A cysteine, set in a loop rich in alanine, was the most distinctive residue of the site on this target, a bacterial iron-sulfur cluster assembly accessory protein. The site also took in several strands and part of a helix.

Target sequence: MNITLTDDAATRLRTLLENEGEDACIRIRETKIGAACKARIVLVLSIDEREDEDVEEEAGALPFVINSDLVDQYGEAFSVSLDGMKVPVVVAEG

The starting binder was an antibody Fv with the following chains: VH: EVQLVESGGGLVQPGGSLRLSCAASGFTFDDYEMHWVRQAPGKGLEWVASIDLDDGDTYYADSVKGRFTISADTSKNTAYLQMNSLRAEDTAVYYCARLEEEEPSLFYYWGQGTLVTVSS VL: DIQMTQSPSSLSASVGDRVTITCRASQSDDGLIAWYQQKPGKAPKLLIYSFYFLISGVPSRFSGSRSGTDFTLTISSLQPEDFATYYCQQHSVDSFTFGQGTKVEIK

Folding the sequences together gives this model.
Amino acid sequence: MNITLTDDAATRLRTLLENEGEDACIRIRETKIGAACKARIVLVLSIDEREDEDVEEEAGALPFVINSDLVDQYGEAFSVSLDGMKVPVVVAEG
Amino acid sequence: EVQLVESGGGLVQPGGSLRLSCAASGFTFDDYEMHWVRQAPGKGLEWVASIDLDDGDTYYADSVKGRFTISADTSKNTAYLQMNSLRAEDTAVYYCARLEEEEPSLFYYWGQGTLVTVSS
Amino acid sequence: DIQMTQSPSSLSASVGDRVTITCRASQSDDGLIAWYQQKPGKAPKLLIYSFYFLISGVPSRFSGSRSGTDFTLTISSLQPEDFATYYCQQHSVDSFTFGQGTKVEIK
Repeated sequence: MNITLTDDAATRLRTLLENEGEDACIRIRETKIGAACKARIVLVLSIDEREDEDVEEEAGALPFVINSDLVDQYGEAFSVSLDGMKVPVVVAEG
Repeated sequence: EVQLVESGGGLVQPGGSLRLSCAASGFTFDDYEMHWVRQAPGKGLEWVASIDLDDGDTYYADSVKGRFTISADTSKNTAYLQMNSLRAEDTAVYYCARLEEEEPSLFYYWGQGTLVTVSS
Repeated sequence: DIQMTQSPSSLSASVGDRVTITCRASQSDDGLIAWYQQKPGKAPKLLIYSFYFLISGVPSRFSGSRSGTDFTLTISSLQPEDFATYYCQQHSVDSFTFGQGTKVEIK
């Protein structure tokens, strides 16, 4: 797994993890957003603990985890950056 | 600068009708969903309706389905809420809000609201 | 649909106090949780996105957390300008659900 992480996103995520327990990781996961029949699945970041099926990667000294099924689905490359509202976001690279 | 301005609120009798407008500026109107969220006096926020301006799809809360119609005129950058068969429980401040369709999917931009009072 | 229950419904606190507001979802469904602040006569203001992330310009004394279906907004040191009502919101495929609100009064 390969995480491309911008410096500003790393700073925001590091601050978030400082308030969490020692076992906390940054999880890449799916969620559904949008209205009823136009709902779409997107990738989001959350705080979680490691699970047995996880693929792990350290980027910017931050622990990232993702379920191996999602790596099979989205590939191994992901970008993490800040959006226009300075919120950390994740995109699969392909 | 993104701006949303509601208008059309007022006093109306039960069973009456009213049309609210939400004039939008500062963004490419067709790219977004527009939503109406209401707040009865002293109460919380209640989502009412949405329109996806890309394809025209509309959605409604159960409490207003069949009585309210959301629409838009993209040439005027304006969304509308036609409210029919009004009841006392529809008394509220009505906000229009733009759903952020990129990540995050949120209500960042709101109008200042327009008051609808349904009373005999 | 998912029901969002906030607690407490209201609270009074002094400047400098740590304040915690809890929002609980009725189901363990995926979705996004946001927190909004609303002052009297004003539209809601977005504070927190996706459980944790502060919107630009929001003071760092605000923080969010998640444990299962329990979501928490914390104000680490309450300031006079934090007098407001706070709402959580969950996005889902079927609805946009708000909590009923928590009113924070400053003593």

All structures and effects described here came from computer prediction, and none was measured in an assay. Numbering is sequential along each chain rather than by an antibody scheme. Binder residues are marked heavy or light, and all others belong to the target. Each mutant was made from, and compared with, the best design so far, called the incumbent.

## Mutant 1: light F51Y

Light Phe51, in CDR-L2, only grazed Arg29 on a target strand. The predicted effect of F51Y was positive, and the mutant became the incumbent.

Light Tyr51 lay against Arg29 and formed a hydrogen bond with it. Nearby, light Tyr52 gained a hydrogen bond to the backbone of target Ile47 and light Ile55 met target Met85, although contacts with target Arg40 and Lys86 were lost. The added hydroxyl probably helped by giving the arginine a polar partner while preserving the aromatic ring.

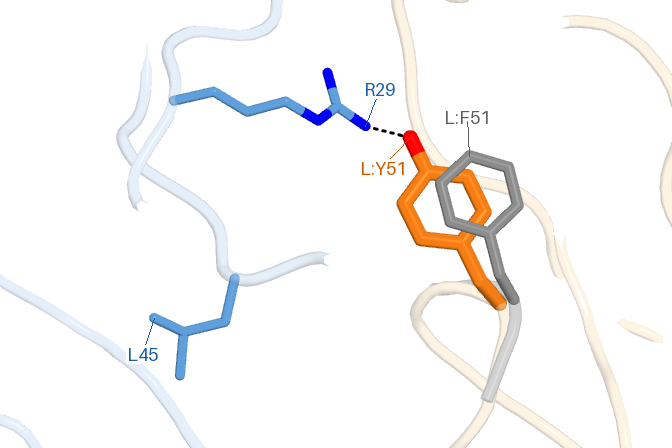
Light F51Y is shown beside target Arg29 and Leu45, with the old side chain in gray, the new one in orange and target residues in blue. Only one of the repeated predictions is pictured each time, with dashes for its possible hydrogen bonds; the text goes by what most predictions agree on, which may be fewer bonds.

## Mutant 2: light Y51F and F53N

In CDR-L2, Y51F removed the hydroxyl bonded to target Arg29, while F53N replaced a ring nestled among target Leu13, Leu16, Val87 and Pro88. Predicted affinity was far lower, and the incumbent stood.

The antibody could no longer be placed reliably on the target. Because the starting design had formed an interface with light Phe51, suspicion fell mainly on F53N, whose small polar amide would be a poor match for a hydrophobic patch.

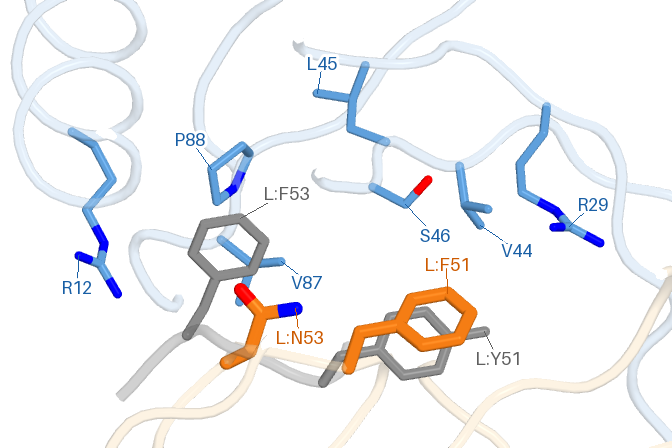
Light F53N and Y51F are shown with target residues including Arg12, Arg29, Val87 and Pro88.

## Mutant 3: heavy E103L

Heavy Glu103, in CDR-H3, touched target Asp83 and Met85, bringing its negative charge close to that of the aspartate. With E103L the modelled interface deteriorated, and the change was dropped.

The leucine still rested on Asp83 but no longer on Met85. Elsewhere, heavy Tyr59 lost contact with target Cys37, while light Ser56 regained target Lys86. Any relief of repulsion may have been outweighed by placing a hydrocarbon beside a carboxylate that prefers water.

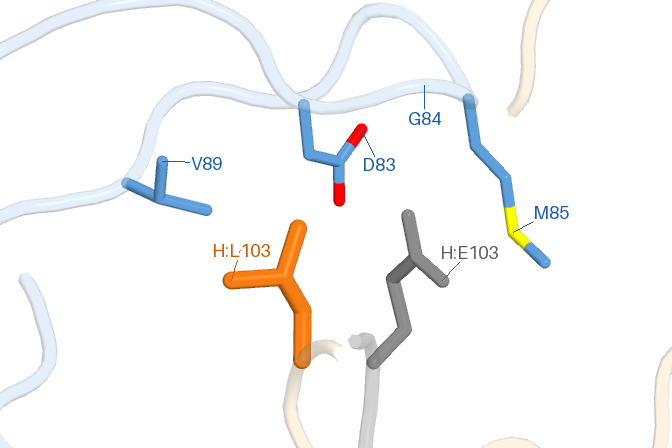
Heavy E103L is shown with target Asp83, Gly84, Met85 and Val89.

## Mutant 4: light L54P and D94Y

L54P altered a CDR-L2 leucine that brushed Arg12 of the target helix, and D94Y altered a CDR-L3 aspartate in marginal contact with target Ala36. Together they were predicted to improve binding greatly, and both were carried forward.

Light Pro54 made a hydrogen bond to Arg12 through its backbone. Light Ser56 formed a backbone-to-backbone bond with target Met85 and leaned on target Lys86, although light Tyr51 lay less closely against target Arg29. Light Tyr94 only skimmed target Gly34 and Ala36. Proline restricts the backbone and may have held CDR-L2 in a favorable shape, but neither change was tested alone, so the gain belonged to the pair.

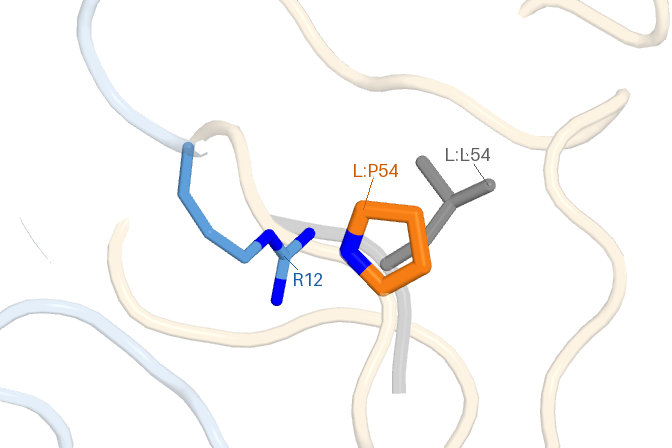
Light L54P is shown with target Arg12.

## Mutant 5: light Y49V and S92G

Y49V shortened a framework residue that lay against target Val87, and S92G removed a CDR-L3 side chain at the fringe of target Lys32 and Gly34. The predicted effect was negative, and neither change was kept.

Light Val49 still reached Val87, and light Gly92 made only faint contacts. Light Tyr52 left target Ser46 and gained hydrogen bonds to target Glu20 and the Leu16 backbone. Meanwhile, the bonds from light Tyr51 to target Arg29 and from light Gly31 to target Thr31 disappeared. The light chain seemed to have settled less favorably, although this mutant could not show which change was responsible.

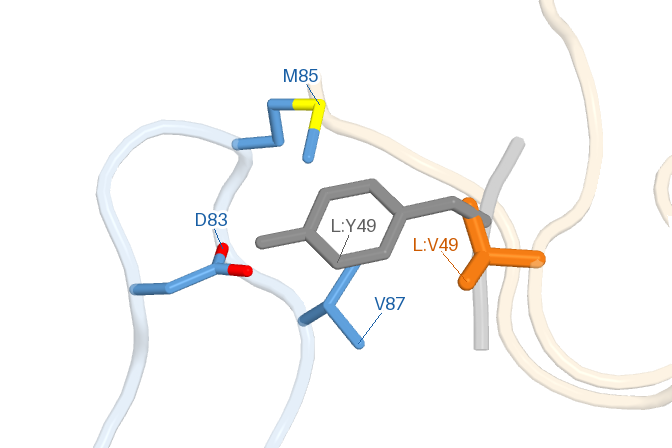
Light Y49V is shown with target Asp83, Met85 and Val87.

## Mutant 6: heavy E103Q

Heavy Glu103 still sat against the like-charged target Asp83, and E103Q removed its charge with little change in size. Predicted affinity was lower, so the glutamate stayed.

The glutamine scarcely reached Asp83, and heavy Asp57 lost its salt bridge to target Lys38. The backbone of light Asp30 bonded to target Arg29 and took over the bond to target Thr31 from light Gly31. Since both leucine and glutamine fared worse, the charge may have served some wider purpose, but the local contacts did not explain it.

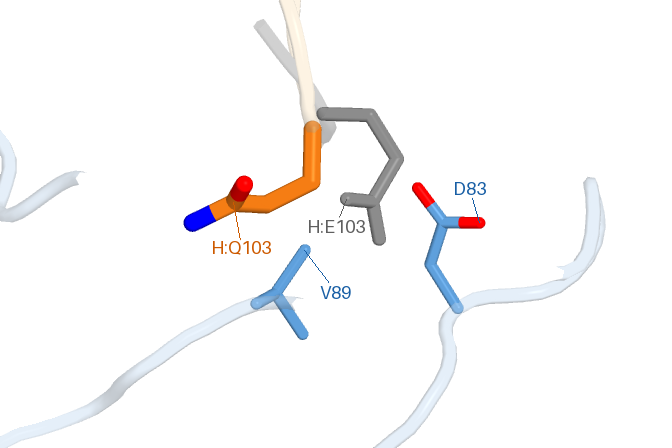
Heavy E103Q is shown with target Asp83 and Val89.

## Mutant 7: light L32N

Light Leu32, in CDR-L1, covered Thr31 and Ile33 on the target strand leading into the cysteine loop. The modelled interface deteriorated sharply with L32N, which was discarded.

No dependable binding arrangement emerged. Asparagine is close to leucine in size but polar, so the result suggested that this position needed a hydrophobic surface to set against Ile33.

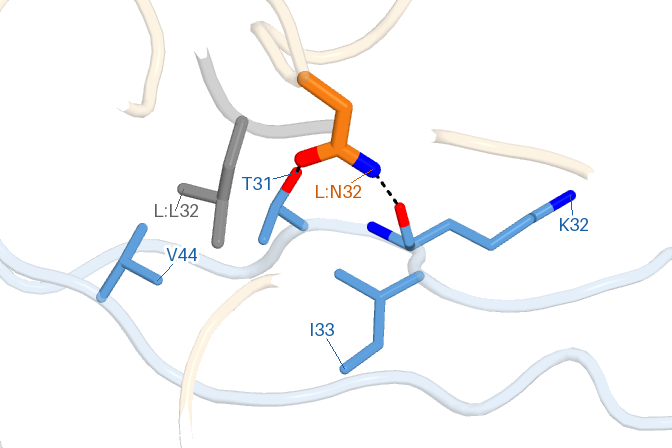
Light L32N is shown with target Thr31, Lys32, Ile33 and Val44.

## Mutant 8: light V93S

Light Val93, in CDR-L3, contacted target Lys32, Ala36 and Ala39, and its backbone was hydrogen-bonded to that of Ala36. V93S was predicted to impair binding severely, and the valine was retained.

The serine remained against Lys32 and Ala39 but lost both interactions with Ala36. The branched, nonpolar valine may have suited the small alanine side chains while also steadying its own backbone against the loop.

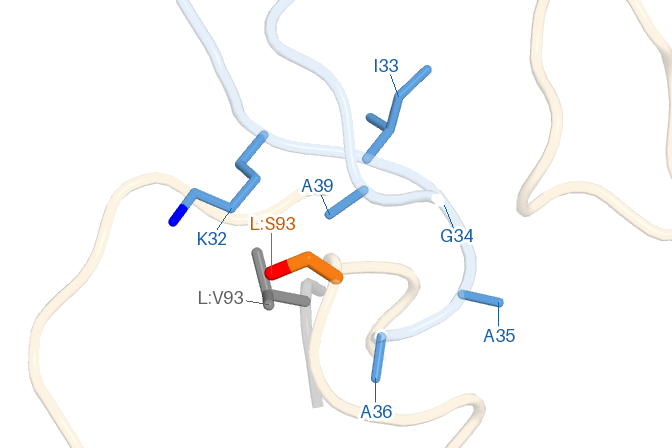
Light V93S is shown with target Lys32 through Ala36 and Ala39.

## Mutant 9: light Y52G

Light Tyr52, in CDR-L2, lay across target Leu16, Ser46 and Ile47 and hydrogen-bonded to the Ile47 backbone. Removing its side chain with Y52G had a strongly negative predicted effect, leaving the incumbent in place.

The position of the antibody became too uncertain for contacts to be assigned. Glycine presumably gave up a ring that bridged the target's helix and strand, and it may also have loosened CDR-L2.

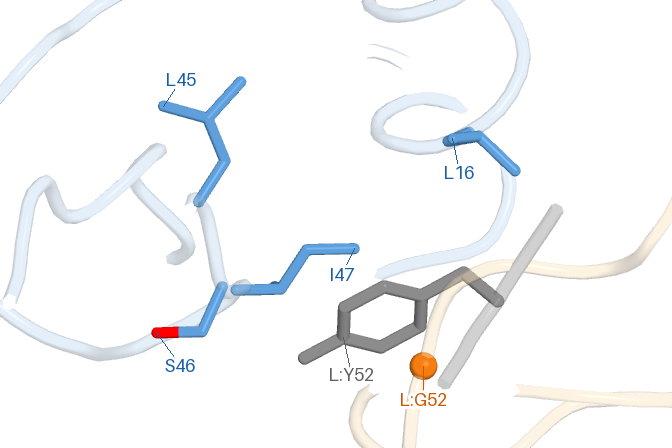
Light Y52G is shown with target Leu16, Leu45, Ser46 and Ile47.

## Mutant 10: light Y52E

Y52E put a long acidic side chain in place of the same tyrosine, over target Leu16, Ser46 and Ile47. Predicted affinity was much lower, and the change was rejected.

Again the complex could not be modelled with confidence. Glutamate offers no flat nonpolar face, and its charge is costly to bury beside leucine and isoleucine. Taken with the glycine result, this pointed to a need for the tyrosine's ring, its hydroxyl or both.

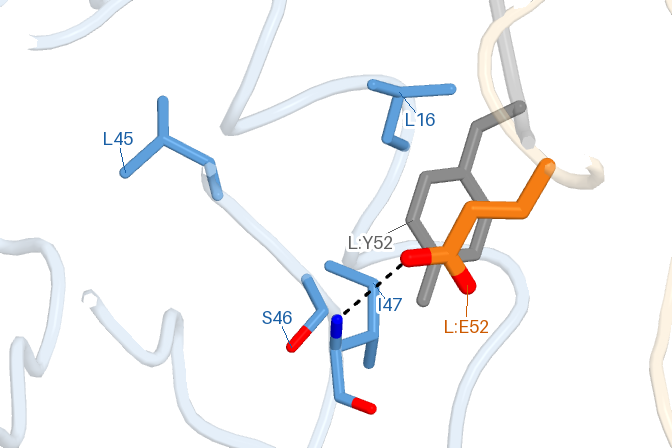
Light Y52E is shown with target Leu16, Leu45, Ser46 and Ile47.

## Mutant 11: heavy Y59Q

Heavy Tyr59, in CDR-H2, rested on Ala35 and Cys37 of the target loop. Y59Q caused a large deterioration of the modelled interface and was not kept.

The glutamine found no consistent partner. Heavy Asp57 also lay less closely against target Lys38, light His91 lost its hydrogen bond to target Gly34, and the bond to target Thr31 passed from light Gly31 to light Asp30. A broad, rigid ring probably supported the cysteine loop in a way that a flexible amide could not.

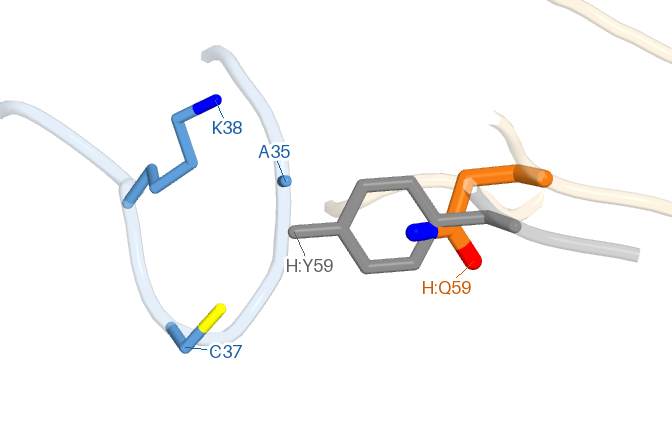
Heavy Y59Q is shown with target Ala35, Cys37 and Lys38.

## Mutant 12: heavy E101D

Heavy Glu101, in CDR-H3, formed a hydrogen bond to target Arg40 through its backbone. E101D, which shortened the side chain but kept its charge, left predicted affinity essentially unchanged, and the incumbent remained.

The aspartate made only glancing contact with Arg40. That the hydrogen bond could be lost without evident cost suggested that it contributed little.

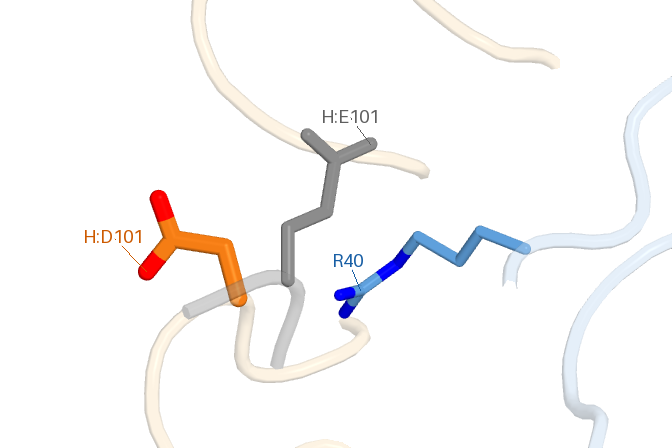
Heavy E101D is shown with target Arg40.

## Mutant 13: light Y49V

Y49V was now made alone, replacing the framework tyrosine beside target Val87. It was predicted to impair binding and was set aside.

Light Val49 kept the contact with Val87, but the hydrogen bonds from light Gly31 to target Thr31 and from light His91 to target Gly34 were lost. The change was therefore unfavorable even without S92G. The bulk of the tyrosine may have helped to position the surrounding loops.

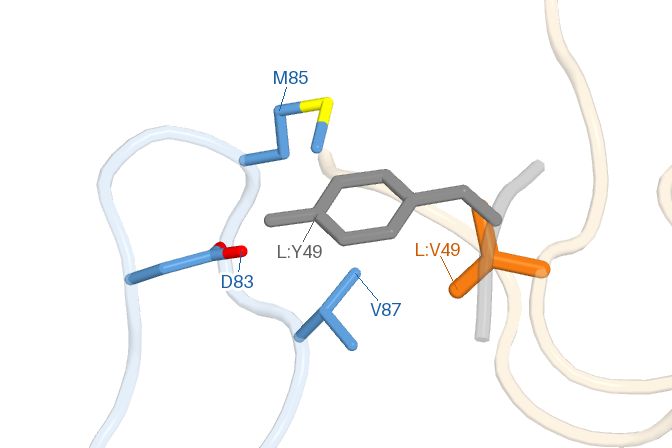
Light Y49V is shown beside target Asp83, Met85 and Val87.

## Mutant 14: heavy Y59F

Y59F removed only the hydroxyl from the CDR-H2 ring that lay on target Ala35 and Cys37. The predicted effect was roughly neutral, and the incumbent kept its tyrosine.

Phenylalanine preserved both contacts. Set against the glutamine result, this implied that the aromatic ring mattered here and that the hydroxyl was dispensable.

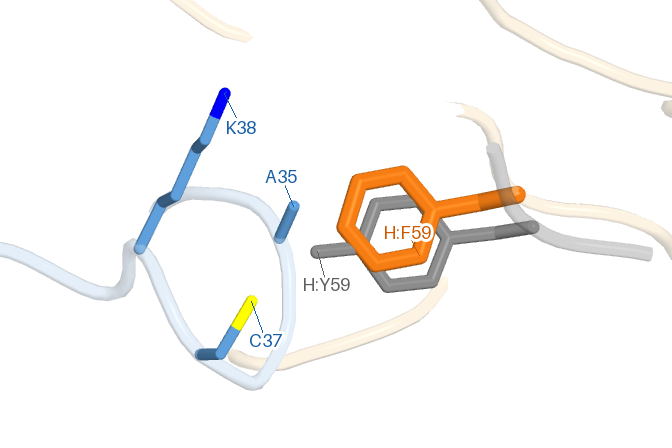
Heavy Y59F is shown with target Ala35, Cys37 and Lys38.

## Mutant 15: light H91D

Light His91, in CDR-L3, touched target Ile33 and Gly34 and hydrogen-bonded to the Gly34 backbone. With H91D predicted affinity was higher, and this mutant became the incumbent.

The aspartate retained the Ile33 contact and a bond to Gly34. The heavy chain gained contacts with the target loop: heavy Glu33 met Cys37, heavy Trp47 met Ala36, and heavy Ser50 bonded to the Ala36 backbone. Some packing against target Lys38 and Ala39 was lost. A carboxylate is a good acceptor for a backbone amide, and the smaller side chain may have let the loop settle further between the two chains.

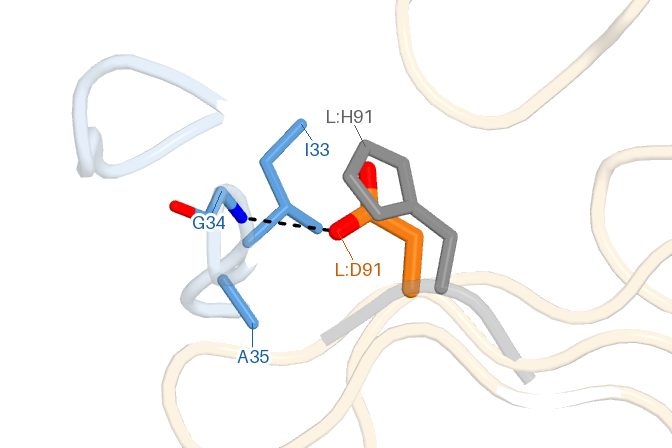
Light H91D is shown with target Ile33, Gly34 and Ala35.

## Mutant 16: heavy Y59K and light Y52G

Heavy Y59K replaced the ring that now lay on target Ala36 and Cys37, while light Y52G removed the one spanning target Leu16, Ser46 and Ile47. The modelled interface deteriorated greatly, and neither change was adopted.

Heavy Lys59 kept the loop contacts and added hydrogen bonds to the backbone of target Gly34 and Cys37. Light Gly52 had no stable contact, although light Tyr51 and light Leu32 gained some packing. Y52G alone had been very damaging in the previous incumbent and could plausibly account for the result, so the effect of the lysine remained unresolved.

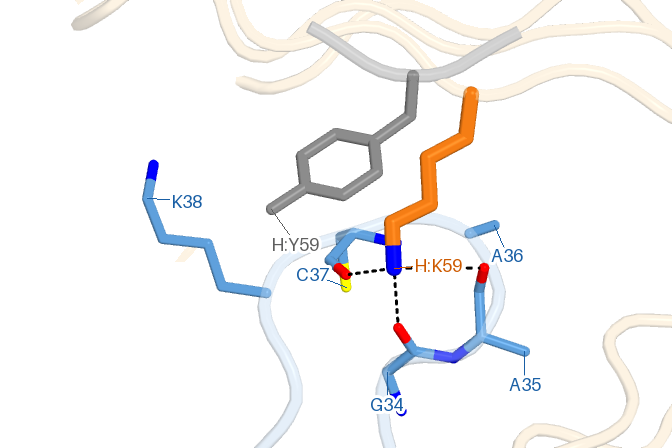
Heavy Y59K is shown with target Gly34 through Lys38.

## The final design

Mutant 15 was the best design overall. It carried light F51Y, L54P, H91D and D94Y, its interface was modelled with confidence, and its predicted affinity was far higher than that of the starting antibody.

Final sequences: VH: EVQLVESGGGLVQPGGSLRLSCAASGFTFDDYEMHWVRQAPGKGLEWVASIDLDDGDTYYADSVKGRFTISADTSKNTAYLQMNSLRAEDTAVYYCARLEEEEPSLFYYWGQGTLVTVSS VL: DIQMTQSPSSLSASVGDRVTITCRASQSDDGLIAWYQQKPGKAPKLLIYSYYFPISGVPSRFSGSRSGTDFTLTISSLQPEDFATYYCQQDSVYSFTFGQGTKVEIK

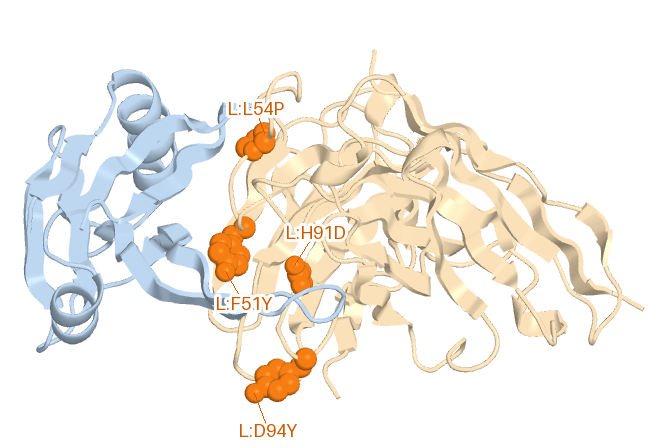
The whole final complex is shown with the target in pale blue, the binder in pale orange and the side chains that differ from the start as orange spheres.

## What the predictions favored

On the target's helix and strands, the predictions favored an aromatic CDR-L2. Light Tyr51 offered a hydroxyl to Arg29, light Tyr52 spanned Leu16 and Ile47, and light Phe53 covered the hydrophobic patch of Leu13, Leu16, Val87 and Pro88. A bulky light Tyr49 was preferred beside target Val87, and a nonpolar light Leu32 against target Ile33. Light Pro54 and light Tyr94 were favored as a pair.

Around the cysteine loop, the predictions favored close packing and hydrogen bonds to the target backbone. This meant an aromatic ring at heavy position 59, either tyrosine or phenylalanine, together with valine at light position 93 and aspartate at light position 91.

The main changes to avoid were those that traded these aromatic or aliphatic contacts for polar side chains or glycine. Removing the charge of heavy Glu103 also lowered predicted affinity, despite its apparent clash with target Asp83, whereas heavy position 101 accepted either acidic residue.